# Designing a minibinder for a PTS EIIA type-4 domain

How can a small helical protein grip a surface that mixes greasy side chains, exposed backbone and charged loops? That is the problem posed by this site on the PTS EIIA type-4 domain-containing protein from an Acidobacteriota bacterium. All structures and binding changes here come from computation, not experiment.

Target: MAFGIIVVTHGKTGISMVEAVQNILGQNSRLAAMGLDWDIDFEDAKRELGEIVTEKNNQEGVLIFTDMFGGTPNNIALGFYKKPGVEIVSGVNLPLLIKALTLPEDTTAEEAGQLLKKEIHKTIYIAGDLLG

Starting binder: SAEERKNERLARSTLDRFLSSNPGLSEEEKRTVREIYRAMRDYIRGEITKDELHRAFKEKAVNDAAKRFILTLIIAFGMNDKGSLEVAQYISQ

The predicted pose of the binder on its target:
């Protein structure tokens, strides 16, 4: 079974990203999202994420995407870093999520994190550079 | 080569992921998706050129599932050259 994927963001950004990914790729049970509102209780958020991590972490691990380094989503996710199988990637966009979901089934979350870091430049382009 | 074998594995996993994520596809839709996969595999093996792959993608983009699968392949392989982006624009809603 391929590694699980959790998207944790400020507000509903990650939830909307997961919906968009599923419109392209189809329904995927490996994929979950968690949105943090500004009035979220930090301990409640940790508990909720912990439940999702337990559900999604498997033999190949779980990859947690957060919207930005240093933000509350990332700080909460970092609380799970020592748990076996957990890897955290700070920064996410639609093509990055699709790339993660298409990786071979035997790819671990740790390996996926490194592969995605190498490939992220291919998910961003400047029209002037390509069309000019 | 090791690079070719790695890319063949990625193409196969992308196909398998797409099919498992879309269990309601008709047999015709599945057949078209598999034809697209074979075109990608042929390109990876050097049996067809990138231009021939782009033409096959445009020709086979005959239904929503096919268009979504082509887009998924372009993204999975990070195909960001001008021709690949043109194909993505052609098939996008």
């Amino acid at each position: 079974m391929a590694f699980g994927i959790i998207v944790v963001t400020h507000g509903k950004t990650g939830i909307s990203m997961v919906e968009a990914v599923q419109n392209i790729l189809g329904q995927n049970s490996r994929l979950a999202a968690m949105g943090l509102d500004w009035d979220i209780d930090f301990e409640d958020a940790k508990r909720e994420l912990g439940e999702i991590v337990t559900e999604k972490n498997n033999q190949e691990g779980v990859l947690i995407f957060t919207d930005m380094f240093g933000g509350t989503p990332n700080n909460i996710a970092l609380g799970f870093y020592k748990k076996p199988g957990v890897e955290i990637v700070s920064g996410v966009n639609l093509p990055l999520l699709i790339k993660a979901l298409t990786l071979p089934e035997d790819t671990t979350a740790e390996e996926a994190g490194q592969l995605l870091k190498k490939e992220i430049h291919k998910t961003i382009y400047i029209a002037g550079d390509l069309l000019g | 080569s090791a690079e070719e074998r790695k890319n063949e594995r990625l193409a196969r996993s992308t196909l398998d992921r797409f099919l498992s994520s879309n269990p309601g596809l008709s047999e015709e839709e599945k057949r078209t998706v598999r034809e697209i996969y074979r075109a990608m595999r042929d390109y990876i093996r050097g049996e067809i050129t990138k231009d021939e792959l782009h033409r096959a993608f445009k020709e086979k983009a005959v239904n929503d599932a096919a268009k979504r699968f082509i887009l998924t392949l372009i993204i999975a392989f990070g195909m960001n050259d001008k021709g690949s982006l043109e194909v993505a624009q052609y098939i996008s809603q």

Each round makes substitutions in the incumbent, the best binder so far, and is judged against it.

## Round 1: R17V

Binder Arg17, in helix 1, lies near target Arg30. What does valine do here?

Prediction: The substitution is expected to enhance affinity, and is carried forward. Val17 packs against target Leu25, probably trading charge repulsion for hydrophobic contact.

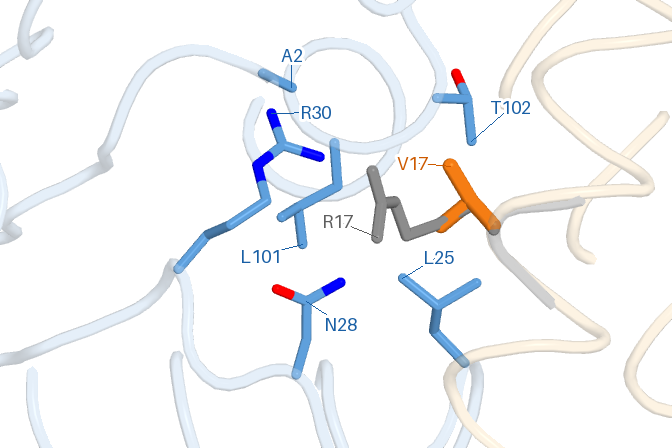
R17V near target Leu25 and Arg30, with the old side chain gray, the new one orange and target residues blue. Dashes in these pictures mark polar contacts in a single prediction; the description keeps to bonds found in a majority of the models.

## Round 2: L10Y + N80L + K82D

Binder Leu10 rests on target Thr102 and Leu103, while Asn80 and Lys82 graze target Leu130. What if all three change?

Prediction: Expected affinity holds steady, so the incumbent stays. Tyr10 meets target Pro104 and Leu80 meets target Lys122, but binder Ala76 and Leu85 each lose a contact. Gains and losses may cancel.

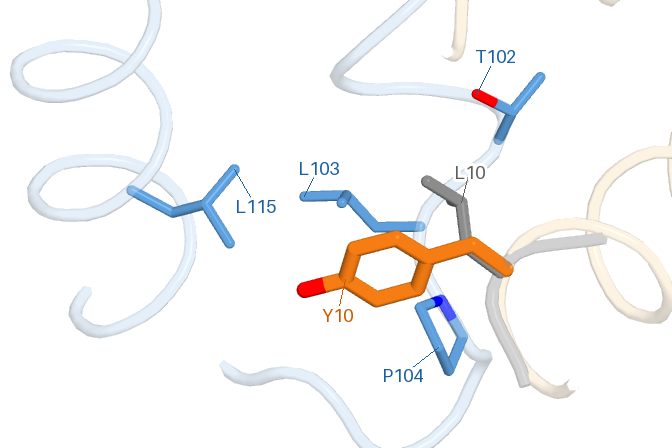
L10Y beside target Thr102, Leu103 and Pro104.

## Round 3: K6W + K50Y + N80V

Binder Lys6 and Lys50 make no steady target contact, and loop residue Asn80 makes little. How do less polar replacements fare?

Prediction: Affinity is expected to rise, and all three are kept. Trp6 covers target Pro104 and Leu115, Val80 meets target Tyr125, and Tyr50 makes no steady contact. Binder Lys82 settles on target Leu130 and Leu131, while Leu85 leaves target Tyr125 and Leu130. Added hydrophobic packing plausibly helps, though no substitution can be credited alone.

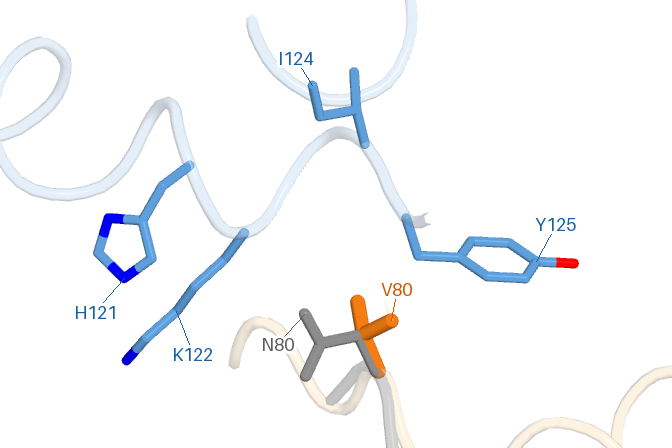
N80V near target Lys122 and Tyr125.

## Round 4: L10H

Binder Leu10 now leans on target Leu103. What does histidine offer?

Prediction: No appreciable change in affinity is expected, and Leu10 remains. His10 retains that contact and hydrogen-bonds to target Thr102, perhaps offset by binder Ser13 losing its packing on target Pro104.

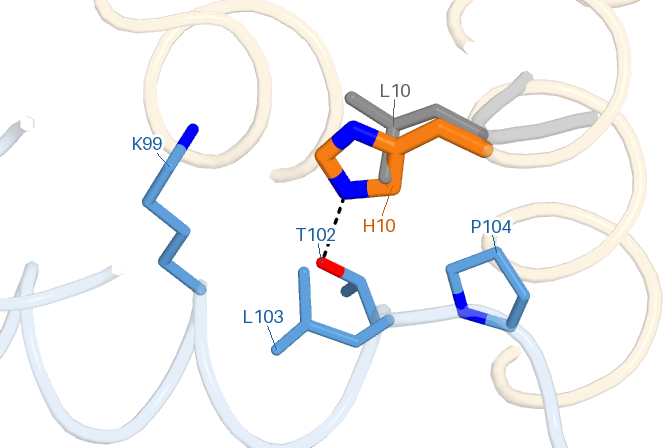
L10H beside target Thr102 and Leu103.

## Round 5: R9E + S13V + K82I

Binder Arg9 forms a salt bridge with target Asp106, Ser13 hydrogen-bonds to the backbone of target Thr102 and Leu103, and Lys82 lies on target Leu130 and Leu131. What follows from replacing them?

Prediction: The trio is expected to reduce affinity sharply, and is discarded. Glu9 loses the bridge, Val13 packs without the hydrogen bonds, and Ile82 keeps only target Leu130. The missing polar links are likely contributors.

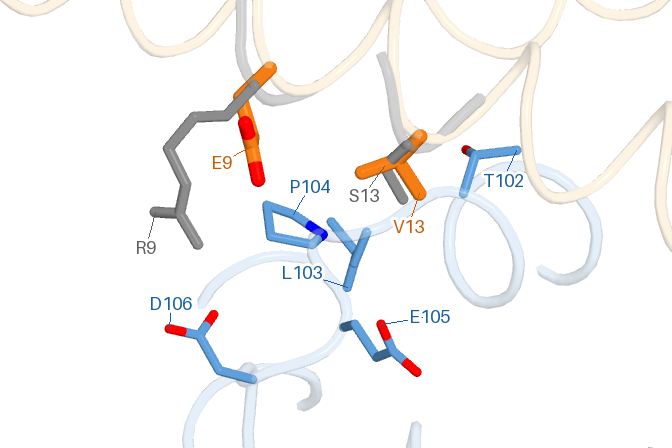
S13V and R9E along the target stretch from Thr102 to Asp106.

## Round 6: F18W + R68K + D81E

Binder Arg68, in helix 4, hydrogen-bonds to the backbone of target Asn23 and Ile24. Phe18 skims target Ile24 and Leu25, and Asp81 skims target Leu130. What do related side chains do?

Prediction: A large drop in expected affinity leaves the incumbent in place. Lys68 bonds only to target Asn23, although Trp18 picks up the Ile24 backbone. Binder Val17 and Lys82 lose their packing, so the cost may be spread across the interface.

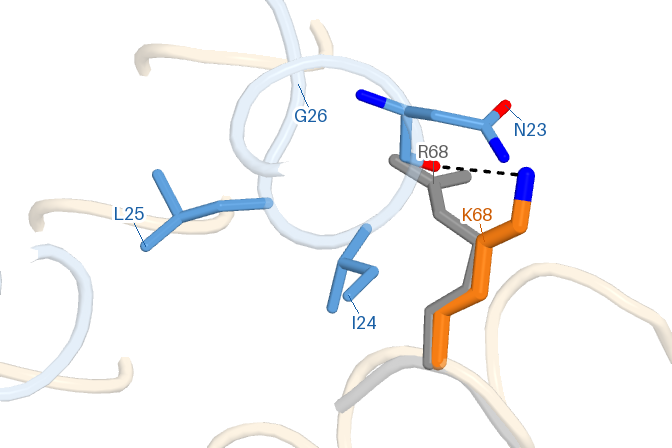
R68K beside target Asn23 and Ile24.

## Round 7: D81Q

Binder Asp81, in the loop before helix 5, only brushes target Leu130. Does glutamine make a difference?

Prediction: This is expected to reduce affinity, so Asp81 stays. Gln81 is equally peripheral, but binder Lys82 loses target Leu130 and Leu131, as it did alongside Glu81. Aspartate may help position the next helix.

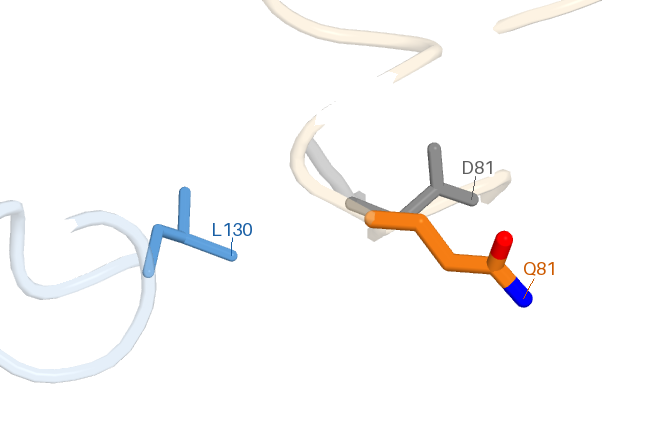
D81Q near target Leu130.

## Round 8: F18L + A76M + F77R

Binder Ala76 packs against target Thr102, and its backbone bonds to target Lys99. Phe18 and Phe77 scarcely reach the target. What happens on changing them?

Prediction: Much lower affinity is expected, and the set is dropped. Met76 keeps the bond but loses the packing, and binder Ser13 and Val17 also shed contacts. Crowding by methionine, or losing phenylalanines that support the fold, could be responsible.

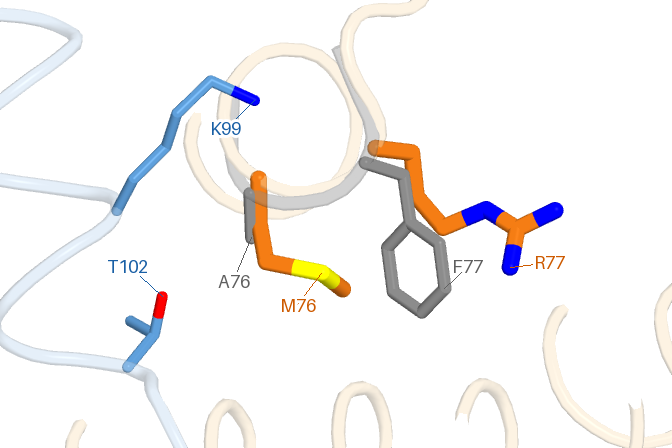
A76M and F77R near target Lys99 and Thr102.

## Round 9: R9K

Binder Arg9 touches target Pro104 and pairs with target Asp106. How does lysine compare?

Prediction: Expected affinity is essentially unchanged, and the incumbent stands. Lys9 makes both contacts, suggesting that either long, positive side chain serves.

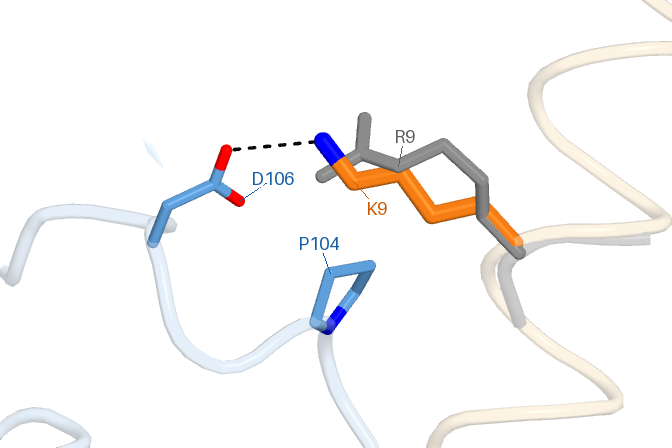
R9K beside target Pro104 and Asp106.

## Round 10: S13T + F18W + N22L

Binder Ser13 and Asn22 bond to the target backbone, at Thr102 and Leu103 and at Leu25 respectively, while Phe18 sits near Leu25. What does extra bulk do?

Prediction: The combination is expected to reduce affinity greatly, and is set aside. No reliable bound arrangement emerges, so contacts cannot explain the result.

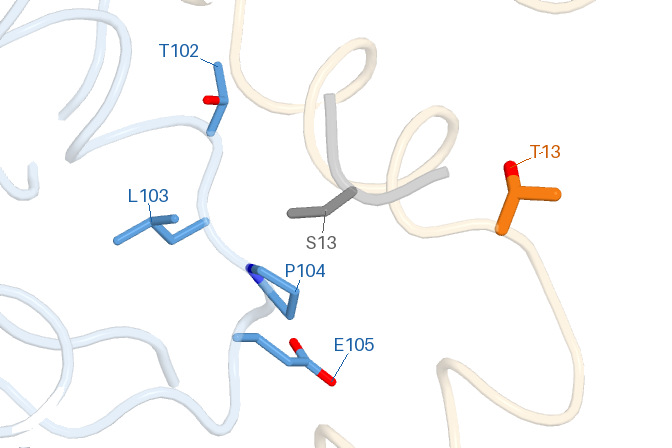
S13T near target Thr102 and Leu103, with the variant overlaid on the incumbent's pose.

## Round 11: R9M + F18Q + L71Y

Binder Arg9 pairs with target Asp106, Phe18 lies at the fringe, and Leu71 has no steady target contact. How does this set behave?

Prediction: Expected affinity falls steeply, so nothing is kept. Tyr71 reaches target Ile24, but binder Arg68 loses its bond there and Lys82 loses its packing. Uncharged Met9 cannot form the salt bridge, which probably adds to the cost.

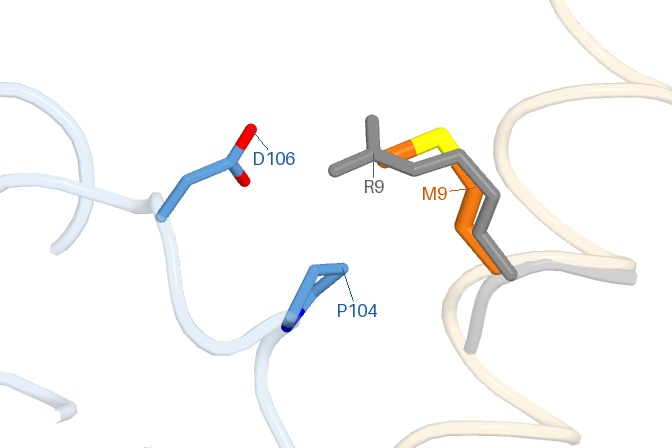
R9M beside target Pro104 and Asp106.

## Round 12: R9E + R68Q + I75V

Binder Arg9 and Arg68 make their polar links, while Ile75 packs against target Pro95 and Ile98. What do shorter side chains bring?

Prediction: These are expected to reduce affinity substantially, and the incumbent remains. Val75 keeps its packing, whereas Glu9 and Gln68 hardly engage the target, making the lost arginines the likelier cause.

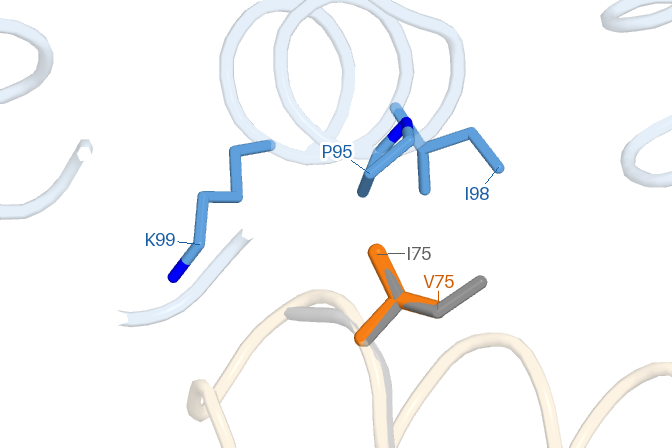
I75V against target Pro95, Ile98 and Lys99.

## Round 13: R9K + L71W + L85E

Binder Arg9 bridges to target Asp106, Leu71 lacks a steady partner, and Leu85, in helix 5, touches target Leu131. What is their replacements' joint effect?

Prediction: A major loss of affinity is expected, so none is adopted. Lys9 keeps the bridge, Trp71 finds no steady contact, and both Glu85 and binder Lys82 lose target Leu131. Since R9K alone is neutral, suspicion falls on the other two.

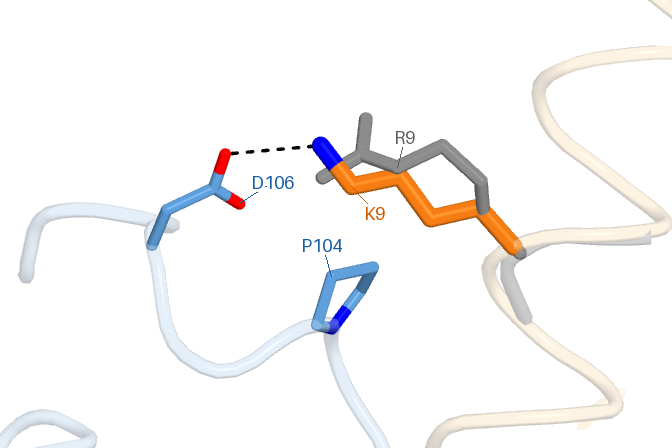
R9K with target Pro104 and Asp106.

## Round 14: R68Y

Binder Arg68 packs on target Ile24 and bonds to the backbone there and at Asn23. What does an aromatic ring do instead?

Prediction: This single substitution is expected to reduce affinity severely, so Arg68 stays. Tyr68 preserves the packing but neither hydrogen bond. Arginine's multiple donors appear important, consistent with the lysine and glutamine variants.

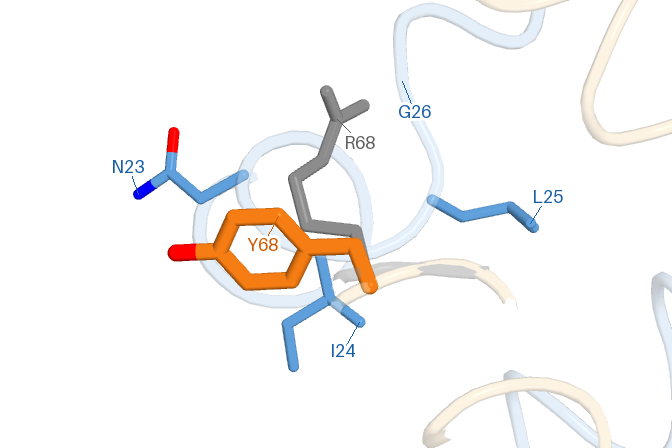
R68Y beside target Asn23 and Ile24.

## Round 15: W6F

Binder Trp6 spans target Pro104 and Leu115. Does ring size matter?

Prediction: Affinity is expected to stay about level, and Trp6 is retained. Phe6 touches only target Pro104, so the Leu115 contact seems dispensable.

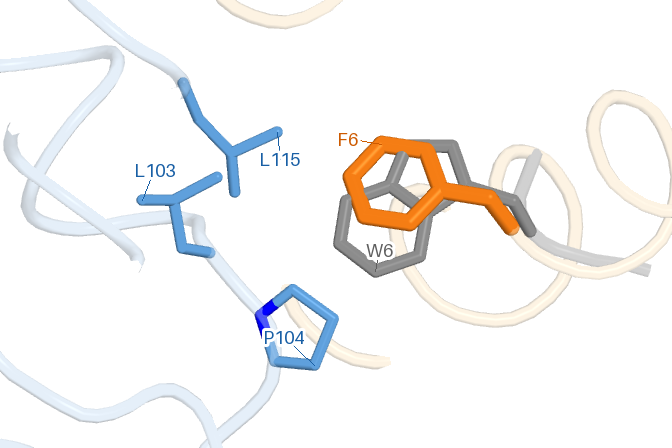
W6F near target Pro104 and Leu115.

## Round 16: R9W + N22W + D81W

Binder Arg9 pairs with target Asp106, Asn22 bonds to the target Leu25 backbone, and Asp81 grazes target Leu130. What do three tryptophans do?

Prediction: Expected affinity plunges, and the variant is dropped. Its placement on the target is too uncertain to assign contacts or a cause.

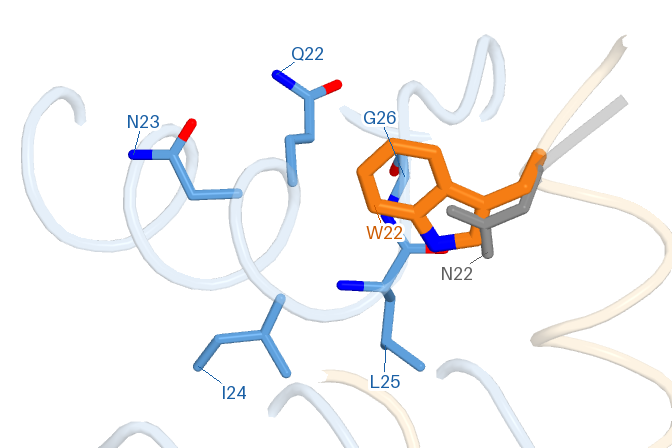
N22W near target Ile24, Leu25 and Gly26.

## The resulting design

The overall best comes from round 3 and carries K6W + R17V + K50Y + N80V. Its interface is confidently modelled, and its predicted affinity far exceeds that of the starting binder.

Final binder: SAEERWNERLARSTLDVFLSSNPGLSEEEKRTVREIYRAMRDYIRGEITYDELHRAFKEKAVNDAAKRFILTLIIAFGMVDKGSLEVAQYISQ

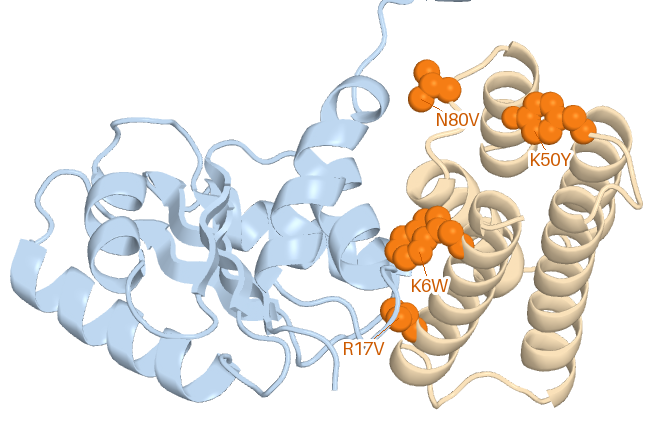
The final complex, with the target pale blue, the binder pale orange and substituted side chains as orange spheres.

## What the predictions favor

The predictions favor polar anchors surrounded by hydrophobic packing. The clearest anchor is binder Arg68, bonding to the backbone of target Asn23 and Ile24. Binder position 9 suits arginine or lysine opposite target Asp106. Ser13, Ser21 and Asn22 supply further bonds to the target backbone, though none is tested alone.

For packing, the favored binder has valine at 17 against target Leu25, an aromatic at 6 over target Pro104, and Val80 on target Tyr125. Binder Ile75 and Ala76 meet the target helix spanning Pro95 to Thr102, while Lys82 and Leu85 cover the target's terminal leucines, apparently supported by binder Asp81.

Avoid a positive charge facing target Arg30, and avoid trading backbone hydrogen bonds for packing alone. Treat binder Phe18 and Leu71 cautiously: they make little target contact, yet every combination replacing either has much lower predicted affinity.